Scientist: The target is a DUF2493 domain-containing protein from Haliscomenobacter: MKLLITGSRRATAQDYAGLVAAIQKYAPQASEILHGGAMGADQLAEQYARAQGLPVTVIRPDYTQWPAKVAPLKRNHQLVALADGVIALYKGKRKGGTAYTARLAQDAGKLLVELHDSGEYTPGEQLSMPI

The starting nanobody, numbered sequentially, is: QVQLVESGGGSVQAGGSLRLSCAASGYTDDDYAMAWFRQAPGKGDERVAVIFTKSGNTNYADSVKGRFTISQDNAKNTVYLQMNSLKPEDTALYYCASADLDDNGGYYSNWGQGTQVTVSS

Co-folded model of the target and the binder:
Amino acid sequence: MKLLITGSRRATAQDYAGLVAAIQKYAPQASEILHGGAMGADQLAEQYARAQGLPVTVIRPDYTQWPAKVAPLKRNHQLVALADGVIALYKGKRKGGTAYTARLAQDAGKLLVELHDSGEYTPGEQLSMPI
Amino acid sequence: QVQLVESGGGSVQAGGSLRLSCAASGYTDDDYAMAWFRQAPGKGDERVAVIFTKSGNTNYADSVKGRFTISQDNAKNTVYLQMNSLKPEDTALYYCASADLDDNGGYYSNWGQGTQVTVSS
Repeated sequence: MKLLITGSRRATAQDYAGLVAAIQKYAPQASEILHGGAMGADQLAEQYARAQGLPVTVIRPDYTQWPAKVAPLKRNHQLVALADGVIALYKGKRKGGTAYTARLAQDAGKLLVELHDSGEYTPGEQLSMPI
Repeated sequence: QVQLVESGGGSVQAGGSLRLSCAASGYTDDDYAMAWFRQAPGKGDERVAVIFTKSGNTNYADSVKGRFTISQDNAKNTVYLQMNSLKPEDTALYYCASADLDDNGGYYSNWGQGTQVTVSS
């Protein structure tokens, strides 16, 4: 199972245990970690992969191929397309590129786990995208 | 609502200097990222520099390292791009963007309109 870990750049070491618990509960068969190559949640994803001896695929925005406003969203599409499941880690409001990525996973019928402040996000809240 | 306003663009001869400003308003916290992007005629976008306003950490595109410096004035919520040793290749529309760090990497939620920089040989 290829697991995409995405989320806030504000995520810290204090969020790691909650991330590990969510992986063990919802994606124990994870065999490859995908992430966006940023700080925060992406660093925790890298840390988990190293601790488990799992391969990692990193995709960063390509500003040479796409306009700057679009490139991060195209990167998120690429990651979700490769993933079998997604864990999204929020540190604030459920919005922006993380929420967009979660919506892509939901629309594709893929595993989606949403975490907030080291806990699970409350189901049923409507996704919103900044315009 | 967050608004970004650029200033300081203009024309200069090669070897000259300019300082761009990006003033942010409407932020409710002091921990965000500000970046300068540029778009030259017939080319894609380039992220020139980024600053994380709380830590002060910076990163630069290779094309501008040693010539451009990003800095901030936290009291004014303003970020600067000092551009030294300008080359004709630096001619572009320069625009700033800001990111809420609650979001994932590379995503910028607010964008300025841009300021033109023209470097003549």

Colleague: All structures and outcomes here come from computational prediction, not from an assay.

Scientist: Could mutating the binder's aspartate 29 to glutamate, alanine 99 to valine, leucine 101 to phenylalanine and glycine 105 to leucine boost affinity?

Colleague: No, predicted binding falls sharply. Originally, Leu101 in the binder's CDR3 loop lies against target Arg9, Arg10 and Met39, and Gly105's backbone hydrogen-bonds to target Arg75. The mutant cannot be placed reliably, so no single mutation takes the blame.

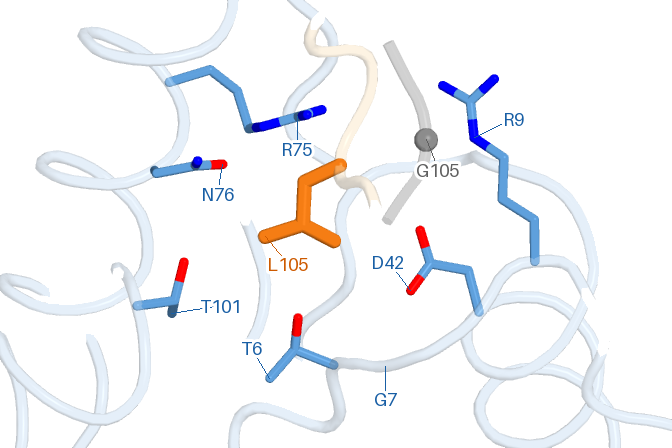
Glycine 105 to leucine, with the old residue gray, the new orange, and target residues including Arg9, Asp42 and Arg75 blue. These views use one predicted model apiece and draw its polar contacts as dashes; the text follows the consensus of the predictions, so the two can differ.

Scientist: How do leucine 101 to serine, glycine 105 to tyrosine, glycine 106 to serine and tyrosine 108 to glutamate alter the interaction?

Colleague: The predicted interaction is greatly diminished, with no dependable bound structure. The original glycines bond through their backbones to target Arg75 and Tyr63. Crowding there is possible, but the cause is unresolved.

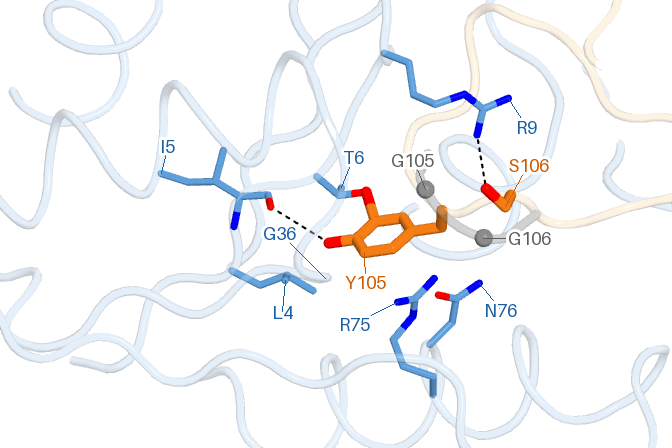
Glycine 105 to tyrosine and glycine 106 to serine, near target Arg9, Gly36 and Arg75.

Scientist: Would asparagine 104 to alanine outcompete the incumbent, still our starting design?

Colleague: Yes, it is predicted to, and becomes the incumbent. Position 104 gives up a hydrogen bond to target Thr6 but keeps its backbone bond to target Arg9. Binder Tyr107 gains a bond to target Asn76, although salt bridges to target Arg10 and Lys95 disappear. A smaller side chain may let the loop settle better.

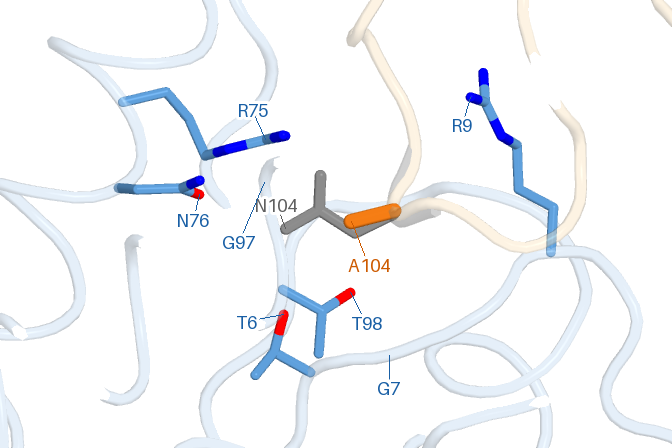
Asparagine 104 to alanine, near target Thr6, Arg9 and Gly97.

Scientist: I'm considering ordering aspartate 103 to asparagine. Does it bind better or worse than the incumbent?

Colleague: Far worse, by prediction. Binder Asp103 touches target Gly96 and bonds to the backbones of target Gly97 and Thr98. The similarly shaped amide yields no trustworthy complex, so the contacts leave this drop unexplained.

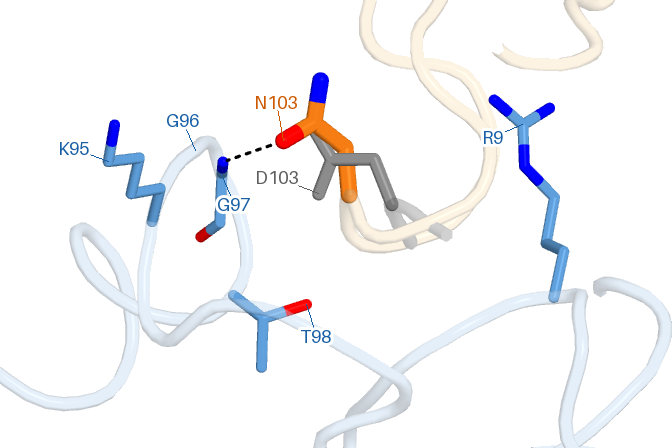
Aspartate 103 to asparagine, near target Gly96, Gly97 and Thr98.

Scientist: I wonder how glycine 105 to serine affects recognition.

Colleague: Modelled recognition suffers. Serine keeps the backbone bond to target Arg75, adds hydrogen bonds to target Asp42 and Arg75, and touches target Ala38. Those gains don't explain a loss; perhaps the loop needs a shape that glycine adopts more easily.

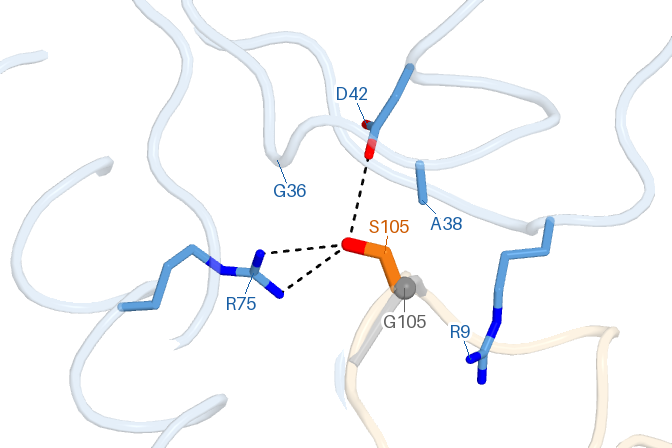
Glycine 105 to serine, near target Ala38, Asp42 and Arg75.

Scientist: Suppose the incumbent acquires phenylalanine 52 to tyrosine, leucine 101 to methionine, glycine 106 to glutamine and tyrosine 107 to phenylalanine. Which way does binding move?

Colleague: Upward, in the prediction, so all are carried forward. Gln106 trades a backbone bond to target Tyr63 for side-chain bonds to target Gly36 and Arg75. Met101 reaches target Met39, which CDR2 position 52 still touches. Phe107 keeps the ring's packing without the bond to target Asn76. Fuller packing may help, but no mutation is isolated.

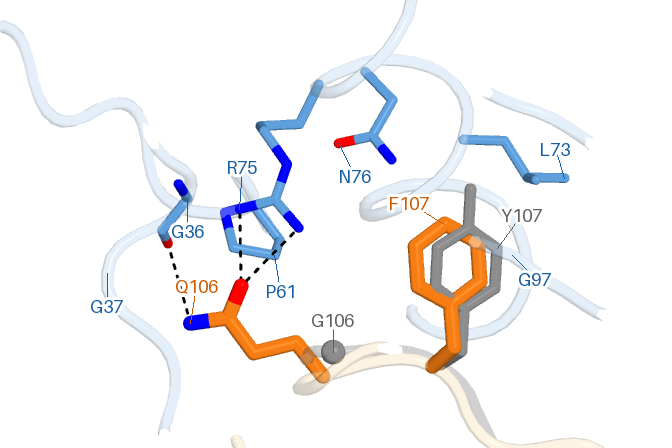
Tyrosine 107 to phenylalanine and glycine 106 to glutamine, near target Gly36, Leu73 and Arg75.

Scientist: Could methionine 101 to leucine, glutamine 106 to tyrosine and phenylalanine 107 to histidine strengthen binding?

Colleague: No, expected binding is much weaker, and the mutant's placement is uncertain. Tyrosine may not reproduce glutamine's bonds, and the more polar histidine may suit target Pro72 and Leu73 less well.

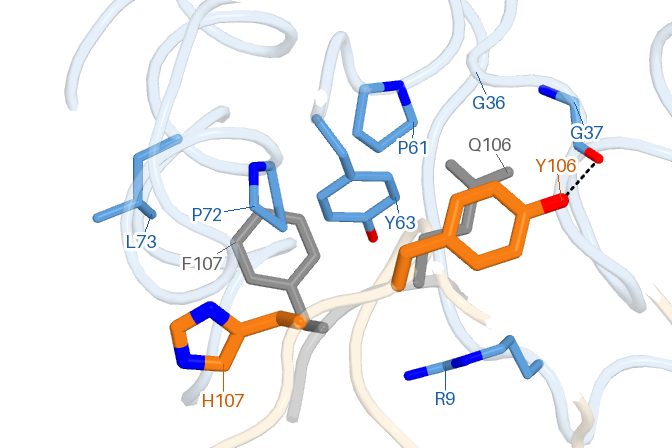
Glutamine 106 to tyrosine and phenylalanine 107 to histidine, near target Pro61, Pro72 and Leu73.

Scientist: Tell me how aspartate 103 to glutamine, glutamine 106 to asparagine and serine 109 to aspartate alter the interaction.

Colleague: The computed interaction is enhanced, giving a new incumbent. Gln103 keeps bonds to target Arg9 and Gly97, so a negative charge there appears dispensable. The shorter Asn106 retains target Pro61 and Arg75 but releases Gly36 and Ala38. Position 109 makes no lasting contact either way, while binder Asp100 gains a salt bridge to target Arg10. The credit cannot be divided.

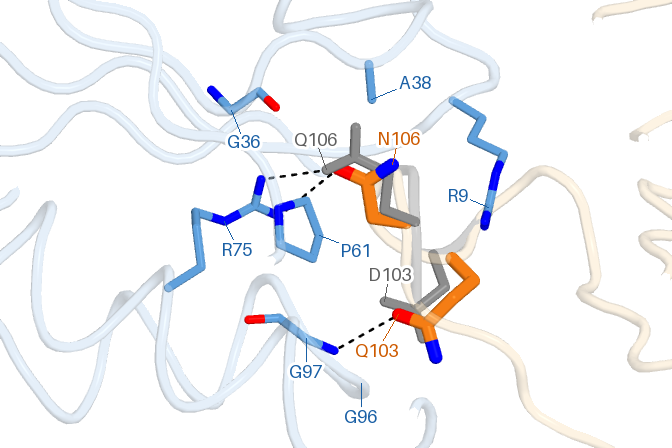
Glutamine 106 to asparagine and aspartate 103 to glutamine, near target Pro61, Arg75 and Gly97.

Scientist: Would alanine 104 to aspartate outcompete this incumbent?

Colleague: No, it is predicted to lose heavily. Its contacts with target Arg9 and Gly97 persist, but binder Gln103 loses its bond to target Gly97, and binder Phe107 leaves target Asn76. A larger, charged group here may unsettle its neighbours.

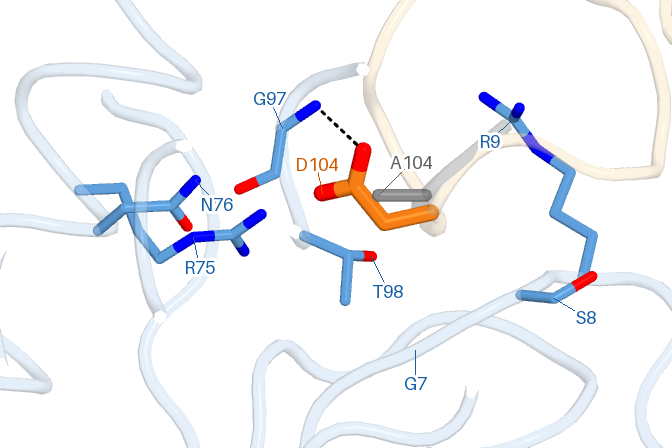
Alanine 104 to aspartate, near target Arg9, Asn76 and Gly97.

Scientist: Should I order tyrosine 52 to tryptophan, glycine 105 to tryptophan and phenylalanine 107 to glutamate? Is that better or worse?

Colleague: Much worse; predicted binding drops and no reliable arrangement emerges. Binder Gly105 only grazes target Gly7, Arg9, Ala38 and Arg75, but tryptophan might collide with them. Glutamate also removes the ring resting on target Leu73.

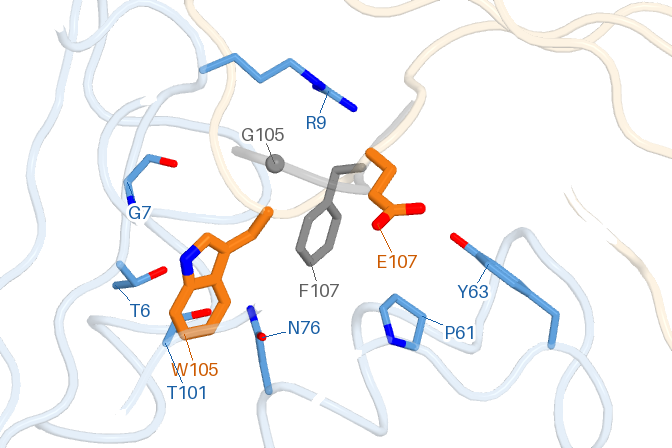
Glycine 105 to tryptophan and phenylalanine 107 to glutamate, overlaid on the incumbent's pose near target Gly7, Arg9 and Asn76.

Scientist: Help me understand recognition after tyrosine 52 to phenylalanine, aspartate 102 to leucine, asparagine 106 to glutamine and phenylalanine 107 to valine.

Colleague: Predicted recognition suffers badly. Leucine cannot form Asp102's salt bridge to target Arg10, and valine offers less packing surface than phenylalanine. Without a credible complex, these remain guesses at the cause.

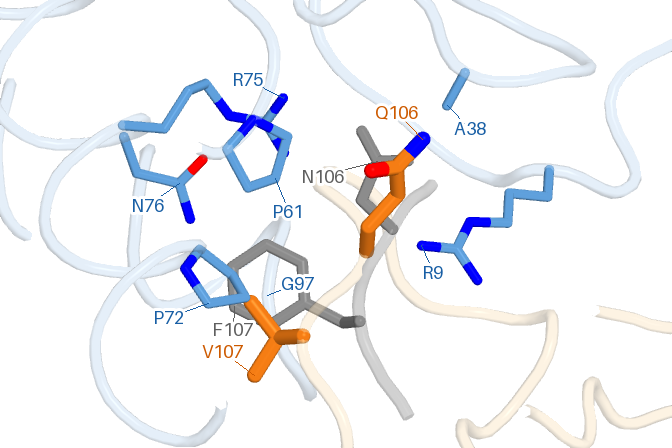
Asparagine 106 to glutamine and phenylalanine 107 to valine, near target Pro72, Arg75 and Asn76.

Scientist: Where would binding move with tyrosine 52 to phenylalanine, alanine 104 to asparagine, asparagine 106 to aspartate and phenylalanine 107 to tyrosine?

Colleague: Steeply downward, as modelled. Asp106 forms a salt bridge with target Arg75 but approaches target Asp42, which may repel it. The ring at 107 loses target Pro72 and Asn76. Asn104 regains target Thr6, yet reverses an earlier favorable mutation. Any of these could contribute.

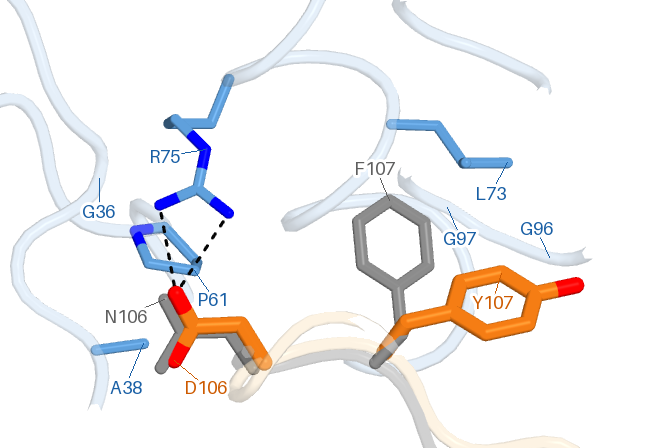
Phenylalanine 107 to tyrosine and asparagine 106 to aspartate, near target Pro61, Leu73 and Arg75.

Scientist: Could aspartate 31 to arginine, methionine 101 to glutamate and glycine 105 to serine raise affinity?

Colleague: No, computed affinity falls greatly, leaving no convincing placement. Asp31 in CDR1 pairs with target Arg10, which arginine would probably repel. Glutamate may pack poorly against target Met39, and serine at 105 is already unfavorable alone.

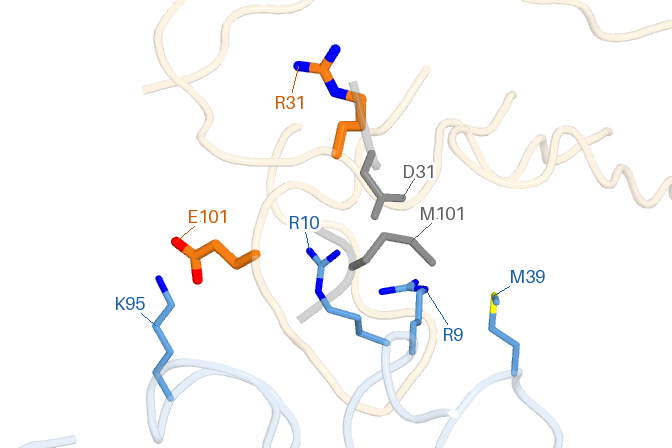
Methionine 101 to glutamate and aspartate 31 to arginine, overlaid on the incumbent's pose near target Arg9, Arg10 and Met39.

Scientist: What do tyrosine 52 to isoleucine and aspartate 102 to asparagine do to the interaction?

Colleague: They enhance it in the prediction, and both are kept. Ile52 still touches target Met39. Asn102 replaces the salt bridge to target Arg10 with a hydrogen bond and adds a bond to target Lys91's backbone. Binder Ala33 now meets target Arg9, while binder Asp100 loses its salt bridge. An amide can donate bonds that a carboxylate cannot, which may help, though either mutation could be responsible.

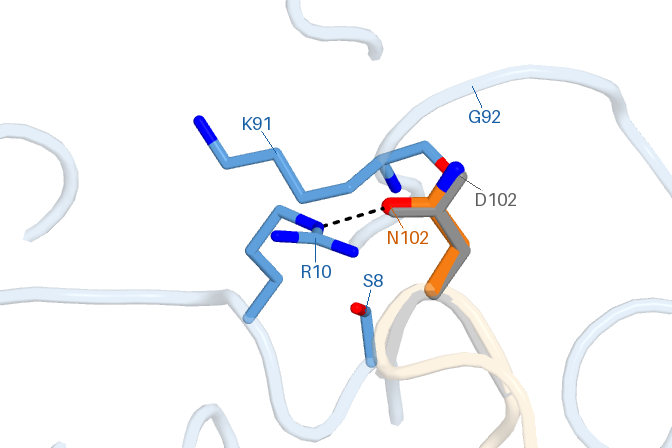
Aspartate 102 to asparagine, near target Ser8, Arg10 and Lys91.

Scientist: Would asparagine 102 to serine, alanine 104 to serine and asparagine 106 to tryptophan beat the incumbent?

Colleague: No, that mutant is expected to lose by a wide margin. Ser102 drops the bonds to target Arg10 and Lys91, and Ser104 leaves target Gly97. Trp106 spreads across target Arg60, Pro61, Tyr63 and Pro72 but forfeits the Arg75 bond. The added packing apparently cannot cover these losses.

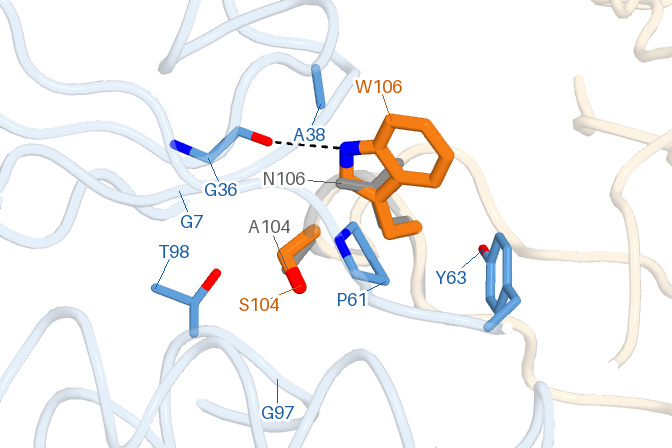
Asparagine 106 to tryptophan and alanine 104 to serine, near target Pro61, Tyr63 and Gly97.

Scientist: Imagine isoleucine 52 to alanine, asparagine 102 to aspartate, glycine 105 to alanine and tyrosine 108 to proline. Which way does binding go?

Colleague: Far downward, by prediction, with the bound geometry unresolved. Ala52 may fall short of target Met39, Asp102 may lose the bond to target Lys91, and Ala105 or Pro108 could distort the loop.

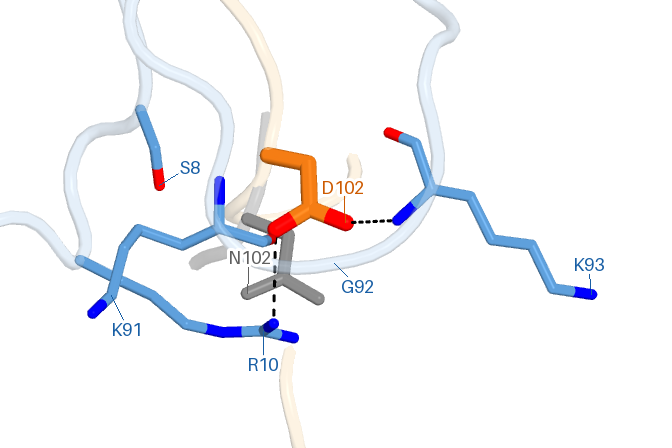
Asparagine 102 to aspartate, near target Arg10, Lys91 and Gly92.

Scientist: Which design is best overall?

Colleague: The incumbent carrying Ile52, Met101, Asn102, Gln103, Ala104, Asn106, Phe107 and Asp109, predicted to bind far better than the start: QVQLVESGGGSVQAGGSLRLSCAASGYTDDDYAMAWFRQAPGKGDERVAVIITKSGNTNYADSVKGRFTISQDNAKNTVYLQMNSLKPEDTALYYCASADMNQAGNFYDNWGQGTQVTVSS

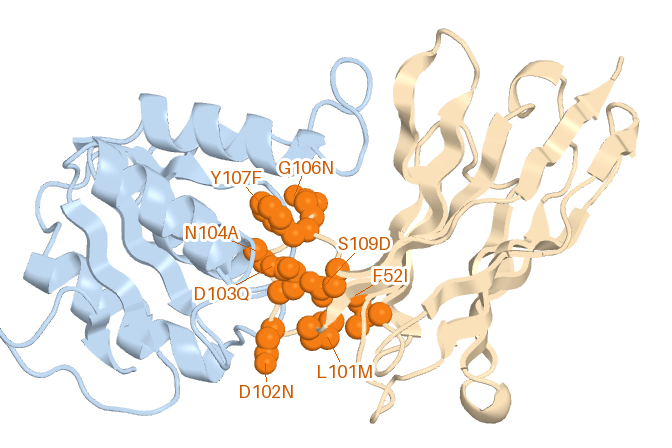
The final complex, with the target pale blue, the binder pale orange and side chains differing from the start as orange spheres.

Scientist: What does this target want from a binder?

Colleague: The predictions favor a CDR3 whose backbone at 101 to 104 hydrogen-bonds along target Ser8, Arg9 and Arg10. They favor amides at 102, 103 and 106, reaching target Lys91, Gly97 and Arg75 respectively, with alanine at 104 and glycine at 105. Hydrophobic side chains at 52 and 101 cover target Met39, and phenylalanine at 107 covers target Pro72 and Leu73. Most of these preferences come from combined mutations; only Ala104 is an improvement shown alone.

Outside that loop, binder Asp31 pairs with target Arg10, while framework Phe37, Asp45 and Trp111 gather around target Ala68.

The predictions argue against replacing binder Gly105, against asparagine at 103, and against aspartate or asparagine at 104. Less certainly, they disfavor an acid or a bulky ring at 106, and small or charged replacements at 107.